The target was the bacterial thiamine biosynthesis protein ThiS.

Target sequence: MEIMVNGQPQSMAAGSTVADIAEARELVGKGGVAIAVNGAVVRQADWPRKRLEEGDKVVILTAVQGG

Starting minibinder sequence: NHLMKDIKEVLVKVEKFSNLDVMAVFAVMIEKLDKSDPKAAREFERVAENGGKKEKVKLIKKVLYSTLETNPKIMKELMPLLKRIVKELKQ

Structure prediction before any mutation:
């Protein structure tokens, strides 16, 4: 299955969820993260239940945290 | 103008959002402007990482009005998504 993440194509296994993208990008448990799929916000509690489909458009934003 | 009224209503609500909720609006803006206005999409990404909430809201306002003026077809596609976000993120 192929989706778009921040404007770039990415291959994902069938049945992948938003949580799978977040985990691969080390965003789980991080504050200041916003994710939208096809223009709809997916709240963090819903990431494990939001299944991705062929051609989905995903946007991921993180706020810079002081370092 | 129907779109002009919709922009004003969205902005009134967005001005009251938390920084995280404003970032959700940013995500939608980036997704829709990616092809039509890639410079704006990049600016949203930069401001998301470095800007305060007021700067973020200011950028949303600037780009919504600019898009209405220059590419109303894209604005017609964007507005339903913005209305949905504003509804889902109410506090």
């Amino acid at each position: 299955m192929e989706i778009m993440v921040n404007g770039q194509p990415q291959s994902m296994a069938a049945g992948s969820t938003v949580a799978d993208i977040a985990e691969a990008r080390e965003l789980v448990g991080k504050g200041g993260v916003a994710i939208a799929v096809n223009g709809a916000v997916v709240r963090q509690a819903d990431w494990p239940r939001k299944r991705l489909e062929e051609g989905d458009k995903v946007v991921i934003l993180t706020a810079v945290q002081g370092g | 103008n129907h779109l002009m009224k919709d922009i004003k209503e969205v902005l009134v609500k967005v001005e009251k959002f938390s920084n995280l909720d404003v970032m959700a609006v940013f995500a939608v803006m980036i997704e829709k402007l990616d092809k039509s206005d890639p410079k704006a999409a990049r600016e949203f990404e930069r401001v998301a990482e470095n800007g305060g909430k007021k700067e973020k809201v200011k950028l949303i306002k600037k780009v919504l009005y600019s898009t209405l003026e220059t590419n109303p077809k894209i604005m017609k596609e964007l507005m339903p998504l913005l209305k949905r976000i504003v509804k889902e993120l109410k506090q």

Every structure and binding outcome here came from computation, not from experiment.

The first candidate carried p.Asn19Trp and p.Ala27Ile in the binder's second helix. The starting design could not be placed reliably on ThiS, so neither original residue had assignable contacts. Under these edits, predicted affinity went down. The candidate's placement was also uncertain, leaving the loss unexplained. The starting design remained the template, meaning the best design so far.

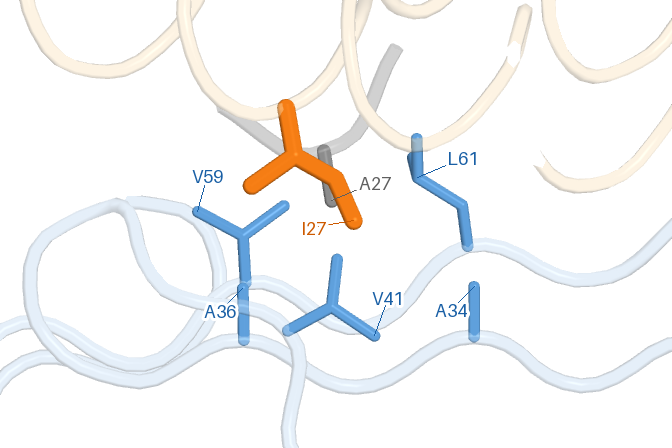
The p.Ala27Ile site, with the old side chain gray, the new one orange, and target Ala34, Ala36, Val41, Val59 and Leu61 blue. Only one of the repeated predictions is pictured each time, with dashes for its possible hydrogen bonds; the text goes by what most predictions agree on, which may be fewer bonds.

Next came p.Met23Gln in the same helix, again with no known partners for the old residue. When it was tried, modelled binding dropped. No trustworthy arrangement emerged to show why, and Met23 stayed.

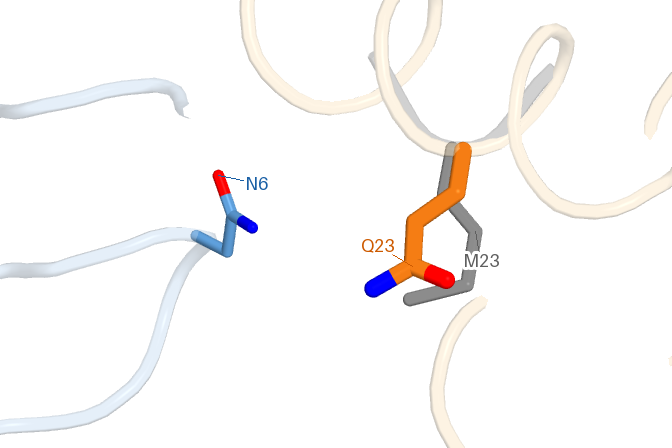
The p.Met23Gln site near target Asn6, with the old binder laid onto the new pose.

The edit p.Glu31Tyr replaced a second-helix glutamate whose partners were likewise unknown. It greatly improved predicted binding, and this candidate became the template. Tyr31 rested against target Asn38, Gly39 and Lys57. Its broad ring probably suited the exposed backbone around the glycine and the lysine's hydrocarbon stem.

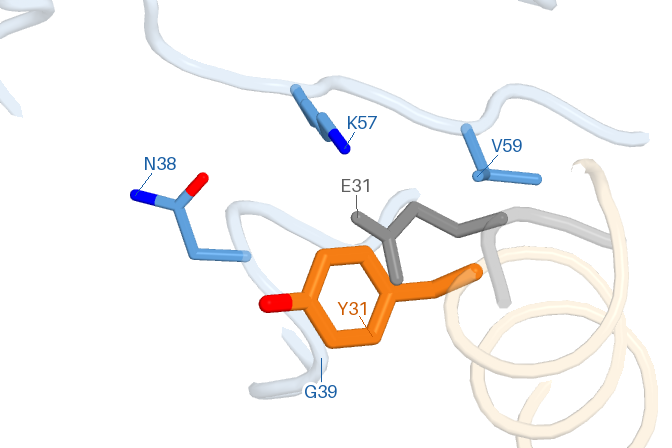
The p.Glu31Tyr site with target Asn38, Gly39, Lys57 and Val59.

With p.Phe26Val, the second helix gave up a ring that lay against target Leu61. Predicted affinity stood about level with that of the template, which was retained. Valine still met Leu61, as binder Ala27 now did, suggesting that the ring was dispensable.

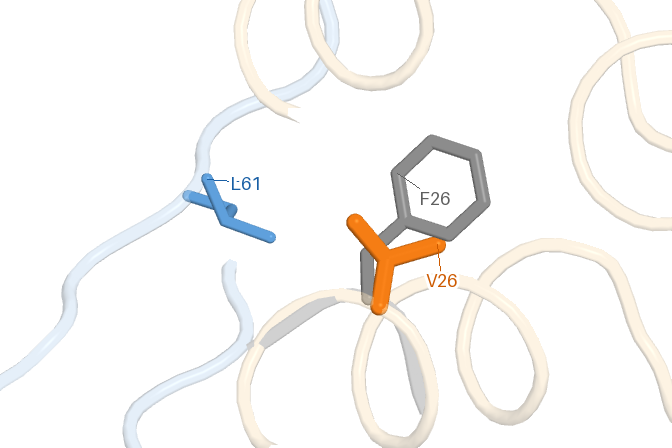
The p.Phe26Val site beside target Leu61.

The pair p.Lys13Glu and p.Phe17Leu altered the first helix and a loop, at residues without stable target contacts. Once they were introduced, the modelled interaction weakened sharply, and both were discarded. Neither new residue engaged ThiS, so the contacts offered no explanation; the binder's own fold may have suffered.

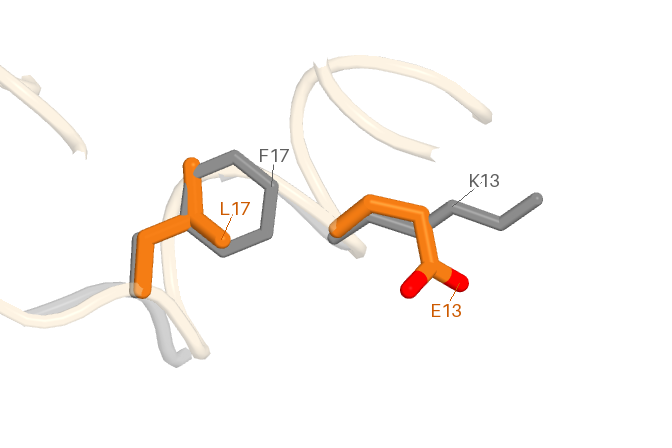
The p.Lys13Glu and p.Phe17Leu sites, with no target residue close enough to draw.

A candidate with p.Phe26Met and p.Glu45Lys was built from the template, where Phe26 leaned on target Leu61 and third-helix Glu45 grazed it. It was the stronger predicted binder and became the template. Met26 only brushed Leu61, while binder Lys45 and Ala27 settled against it. Lysine's long stem may have covered the leucine better, though neither edit was tested alone.

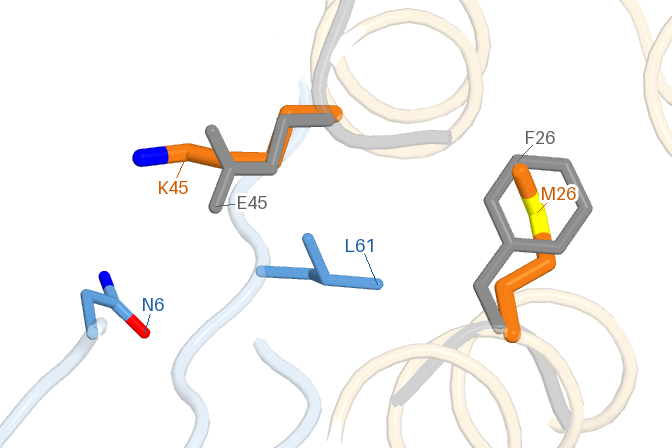
The p.Glu45Lys and p.Phe26Met sites with target Asn6 and Leu61.

In the third helix, p.Ala48Ile enlarged another residue that sat against target Leu61. Under this edit, computed affinity went down steeply. Isoleucine still contacted Leu61, but its branched bulk probably fitted poorly in a space suited to a methyl group. Ala48 stayed.

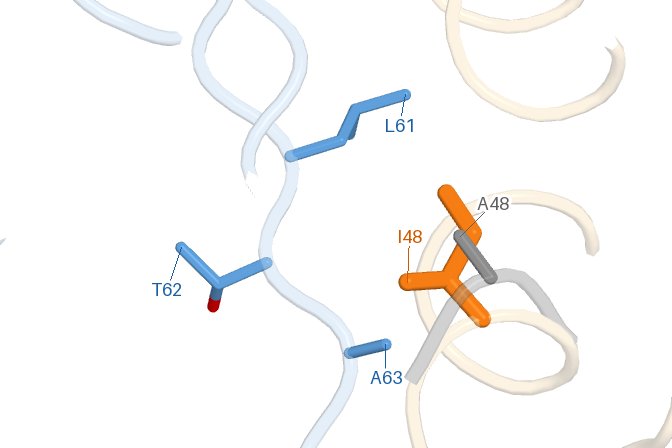
The p.Ala48Ile site with target Leu61, Thr62 and Ala63.

Then p.Ala27Tyr was tried, at an alanine nestled against target Val59 and Leu61. Modelled binding dropped heavily, and the edit was set aside. The binder no longer had a dependable placement, plausibly because the ring could not fit between its helix and the target strand.

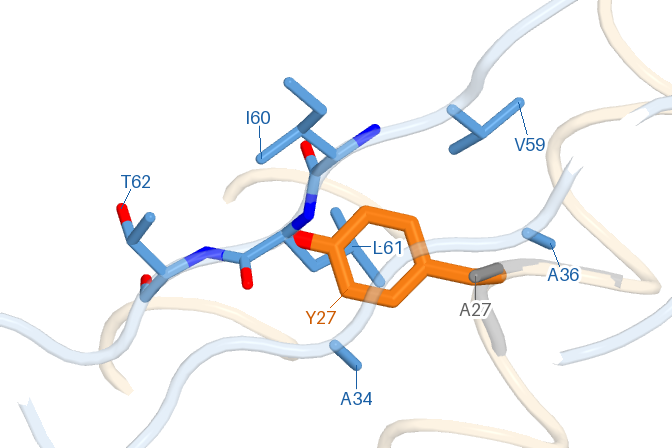
The p.Ala27Tyr variant laid onto the earlier design's pose, near target Ala34, Ala36, Val59 and Leu61.

In the fifth helix, p.Leu89Ile changed a residue that just reached target Arg43. It had essentially no effect on predicted binding and was not kept. Isoleucine made the same glancing contact, so branching seemed to matter little at this edge.

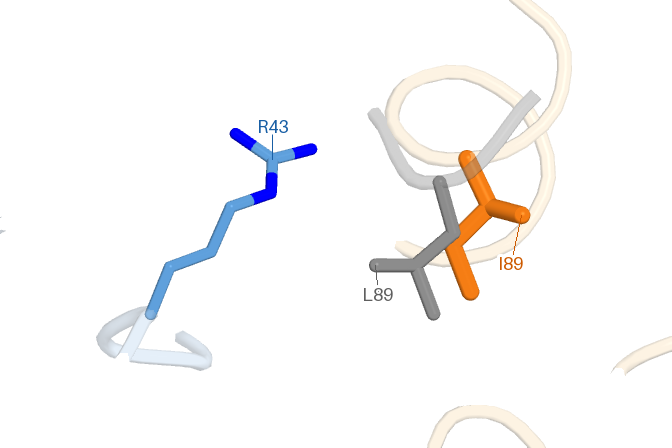
The p.Leu89Ile site beside target Arg43.

The next candidate combined p.Tyr31Glu with p.Arg84Lys. Tyr31 had covered target Asn38, Gly39 and Lys57, while fifth-helix Arg84 skimmed target Ala40. Predicted affinity stood below that of the template, which stayed. Glu31 lay against target Lys57 and Val59, Lys84 had no lasting partner, and binder Glu49 gained contacts with target Leu61 and Thr62, including a hydrogen bond. Losing the ring may have outweighed those gains.

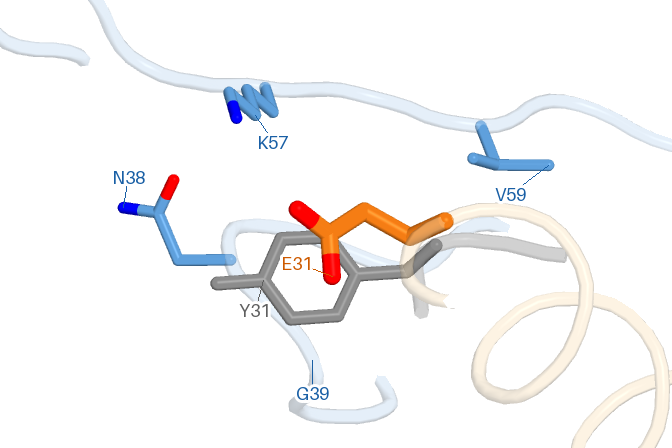
The p.Tyr31Glu site with target Asn38, Gly39, Lys57 and Val59.

The edit p.Met26Gln put an amide where methionine lightly touched target Leu61. Once it was introduced, the computed interaction persisted about unaltered, and Met26 was retained. Glutamine touched Leu61 just as lightly, suggesting room for a neutral polar group.

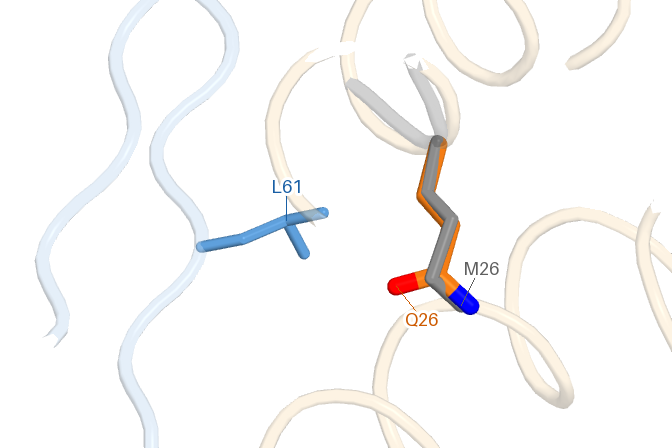
The p.Met26Gln site beside target Leu61.

A candidate with p.Ala48Phe and p.Ile85Gln was built from the template, where Ala48 met target Leu61 and fifth-helix Ile85 met target Val41. It was by far the weaker predicted binder and was dropped. It could not be positioned with confidence. Crowding at position 48 would fit the earlier isoleucine result, but the glutamine might also have contributed.

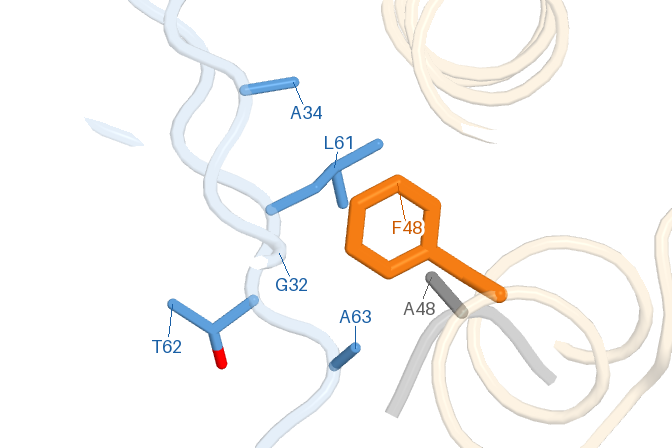
The p.Ala48Phe site with target Gly32, Ala34, Leu61, Thr62 and Ala63.

On its own, p.Ile85Ala shortened the side chain lying against target Val41. Under this edit, predicted affinity went up, giving a new template. Ala85 merely grazed Val41, but binder Glu49 now pressed against target Thr62 and hydrogen-bonded to its backbone, and the backbone of binder Leu89 bonded to target Arg43. Less bulk may have let the binder seat better.

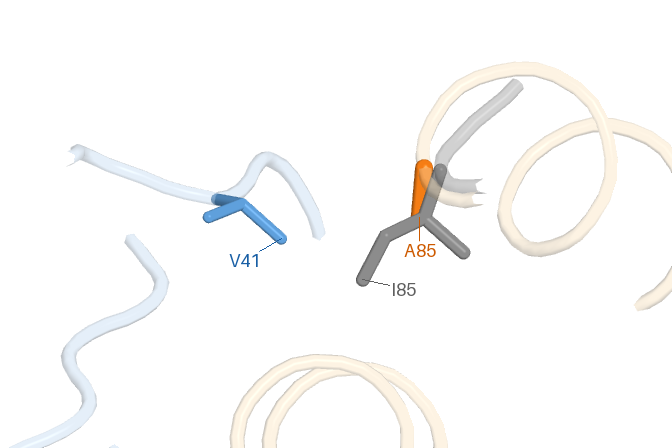
The p.Ile85Ala site beside target Val41.

Then p.Tyr31Glu was tried with p.Glu88Gly. Tyr31 had covered target Asn38, Gly39 and Lys57, and the backbone of fifth-helix Glu88 had hydrogen-bonded to target Arg43. Modelled binding dropped sharply, and neither edit was kept. Gly88 preserved that bond, Glu31 formed a salt bridge with Lys57, and binder Leu81 reached Gly39. The charge pair probably could not replace the ring, although glycine may also have loosened its helix.

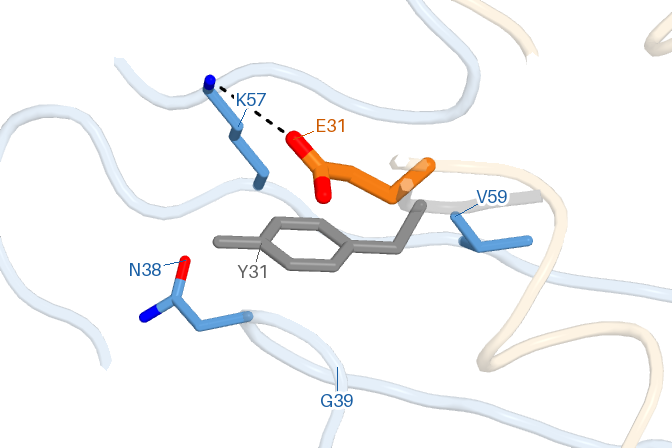
The p.Tyr31Glu site among target Asn38, Gly39, Lys57 and Val59.

The single edit p.Tyr31Val put a small branched residue over the same target patch. It weakened predicted binding, so tyrosine stayed. Valine contacted target Asn38, Gly39 and Val59 but not Lys57, while binder Leu81 again met Gly39. Valine was probably too short to span the patch.

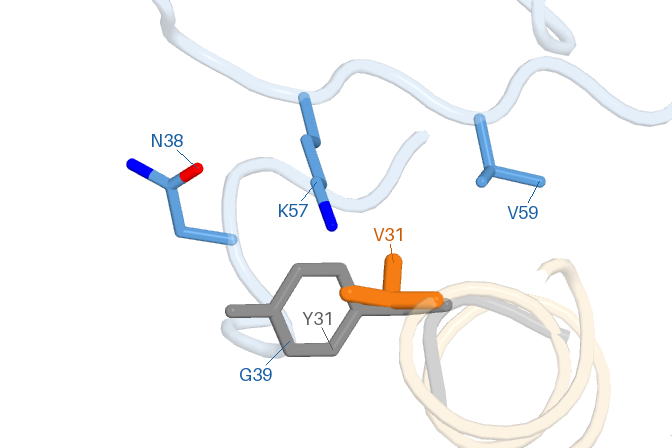
The p.Tyr31Val site with target Asn38, Gly39, Lys57 and Val59.

Another candidate paired p.Tyr31Trp with p.Glu88His, changing both the ring on that patch and the residue bonded to target Arg43. Expected affinity stood roughly level with that of the template, which remained. Trp31 kept tyrosine's partners and added target Val59 and hydrogen bonds with target Lys57, to which binder Asp34 formed a salt bridge. His88 traded the Arg43 bond for contact with target Val41, binder Ala27 left Val59, and binder Glu49 lost its bond to target Thr62. Gains and losses may have cancelled.

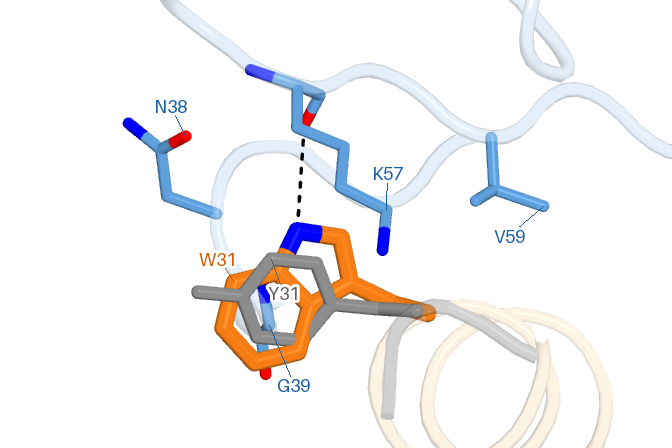
The p.Tyr31Trp site with target Asn38, Gly39, Lys57 and Val59.

Together, p.Ala27Glu and p.Tyr31Leu replaced the alanine facing target Val59 and Leu61 and the ring over target Asn38, Gly39 and Lys57. Once they were introduced, the predicted interaction weakened greatly, and both were rejected. No reliable placement remained. Burying a charge against a hydrophobic strand was one plausible cause, and losing the ring another.

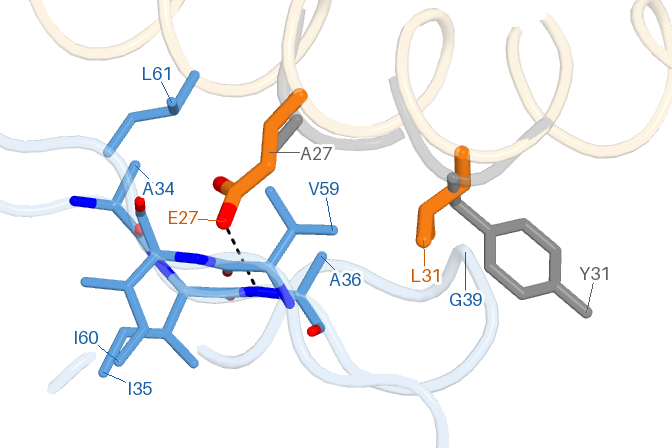
The p.Ala27Glu and p.Tyr31Leu sites near target Ala36, Gly39, Val59 and Leu61.

A candidate with p.Asp34Ser and p.Phe44Leu was built from the template, where second-helix Asp34 brushed target Gly7 and third-helix Phe44 had no consistent target partner. It was the stronger predicted binder and became the template. Neither new residue held a target contact, so the contacts did not explain the gain or assign it to either edit.

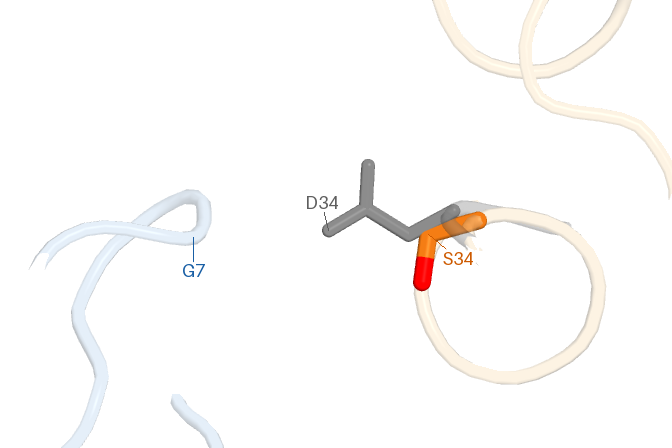
The p.Asp34Ser site near target Gly7.

The edit p.Met26Arg placed a long, charged side chain where methionine skimmed target Leu61. Under it, computed affinity went down steeply, and Met26 stayed. Arginine pressed against Leu61, but the binder shifted: its Ala48 and Glu49 left Leu61, and Glu49 lost its bond to target Thr62. Accommodating arginine probably displaced the third helix.

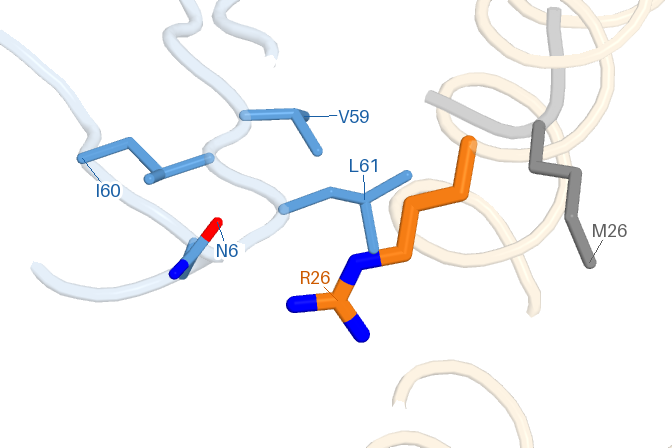
The p.Met26Arg site with target Asn6, Val59, Ile60 and Leu61.

The best design overall carried p.Phe26Met, p.Glu31Tyr, p.Asp34Ser, p.Phe44Leu, p.Glu45Lys and p.Ile85Ala. It had a confidently modelled interface and was predicted to bind far better than the start.

Its sequence was: NHLMKDIKEVLVKVEKFSNLDVMAVMAVMIYKLSKSDPKAARELKRVAENGGKKEKVKLIKKVLYSTLETNPKIMKELMPLLKRAVKELKQ

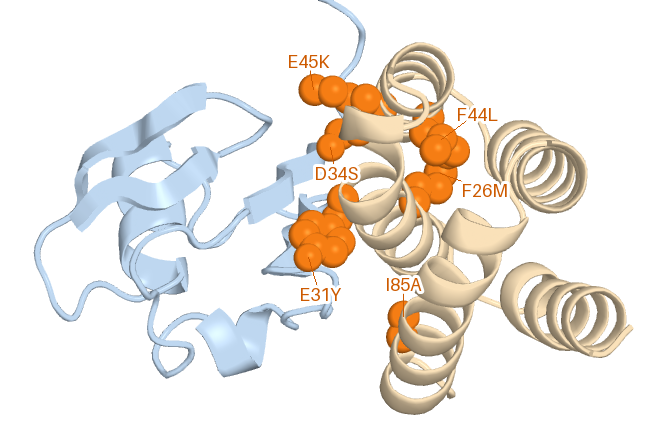
The final complex, with the target pale blue, the binder pale orange, and side chains that differ from the start as orange spheres.

The predictions favored a binder that closely covered the target's hydrophobic strand residues. From the second helix, Ala27 and Ile30 lay on target Val59 and Leu61, Met23 on target Leu61 through Ala63, Leu20 on target Gly32 through Ala34, Ala24 on target Val41, and Val28 on target Gly39. From the third, Lys45, Ala48 and Glu49 gathered around Leu61, with Glu49 hydrogen-bonding to the backbone of target Thr62 and Val64. The backbone of binder Glu88 held target Arg43.

On the binder, the predictions favored an aromatic ring at position 31, alanine at 27, 48 and 85, and methionine over glutamine at 23. Position 26 accepted several neutral side chains. They argued against bulk at 27 or 48, arginine at 26, and giving up the ring at 31, even where a salt bridge took its place.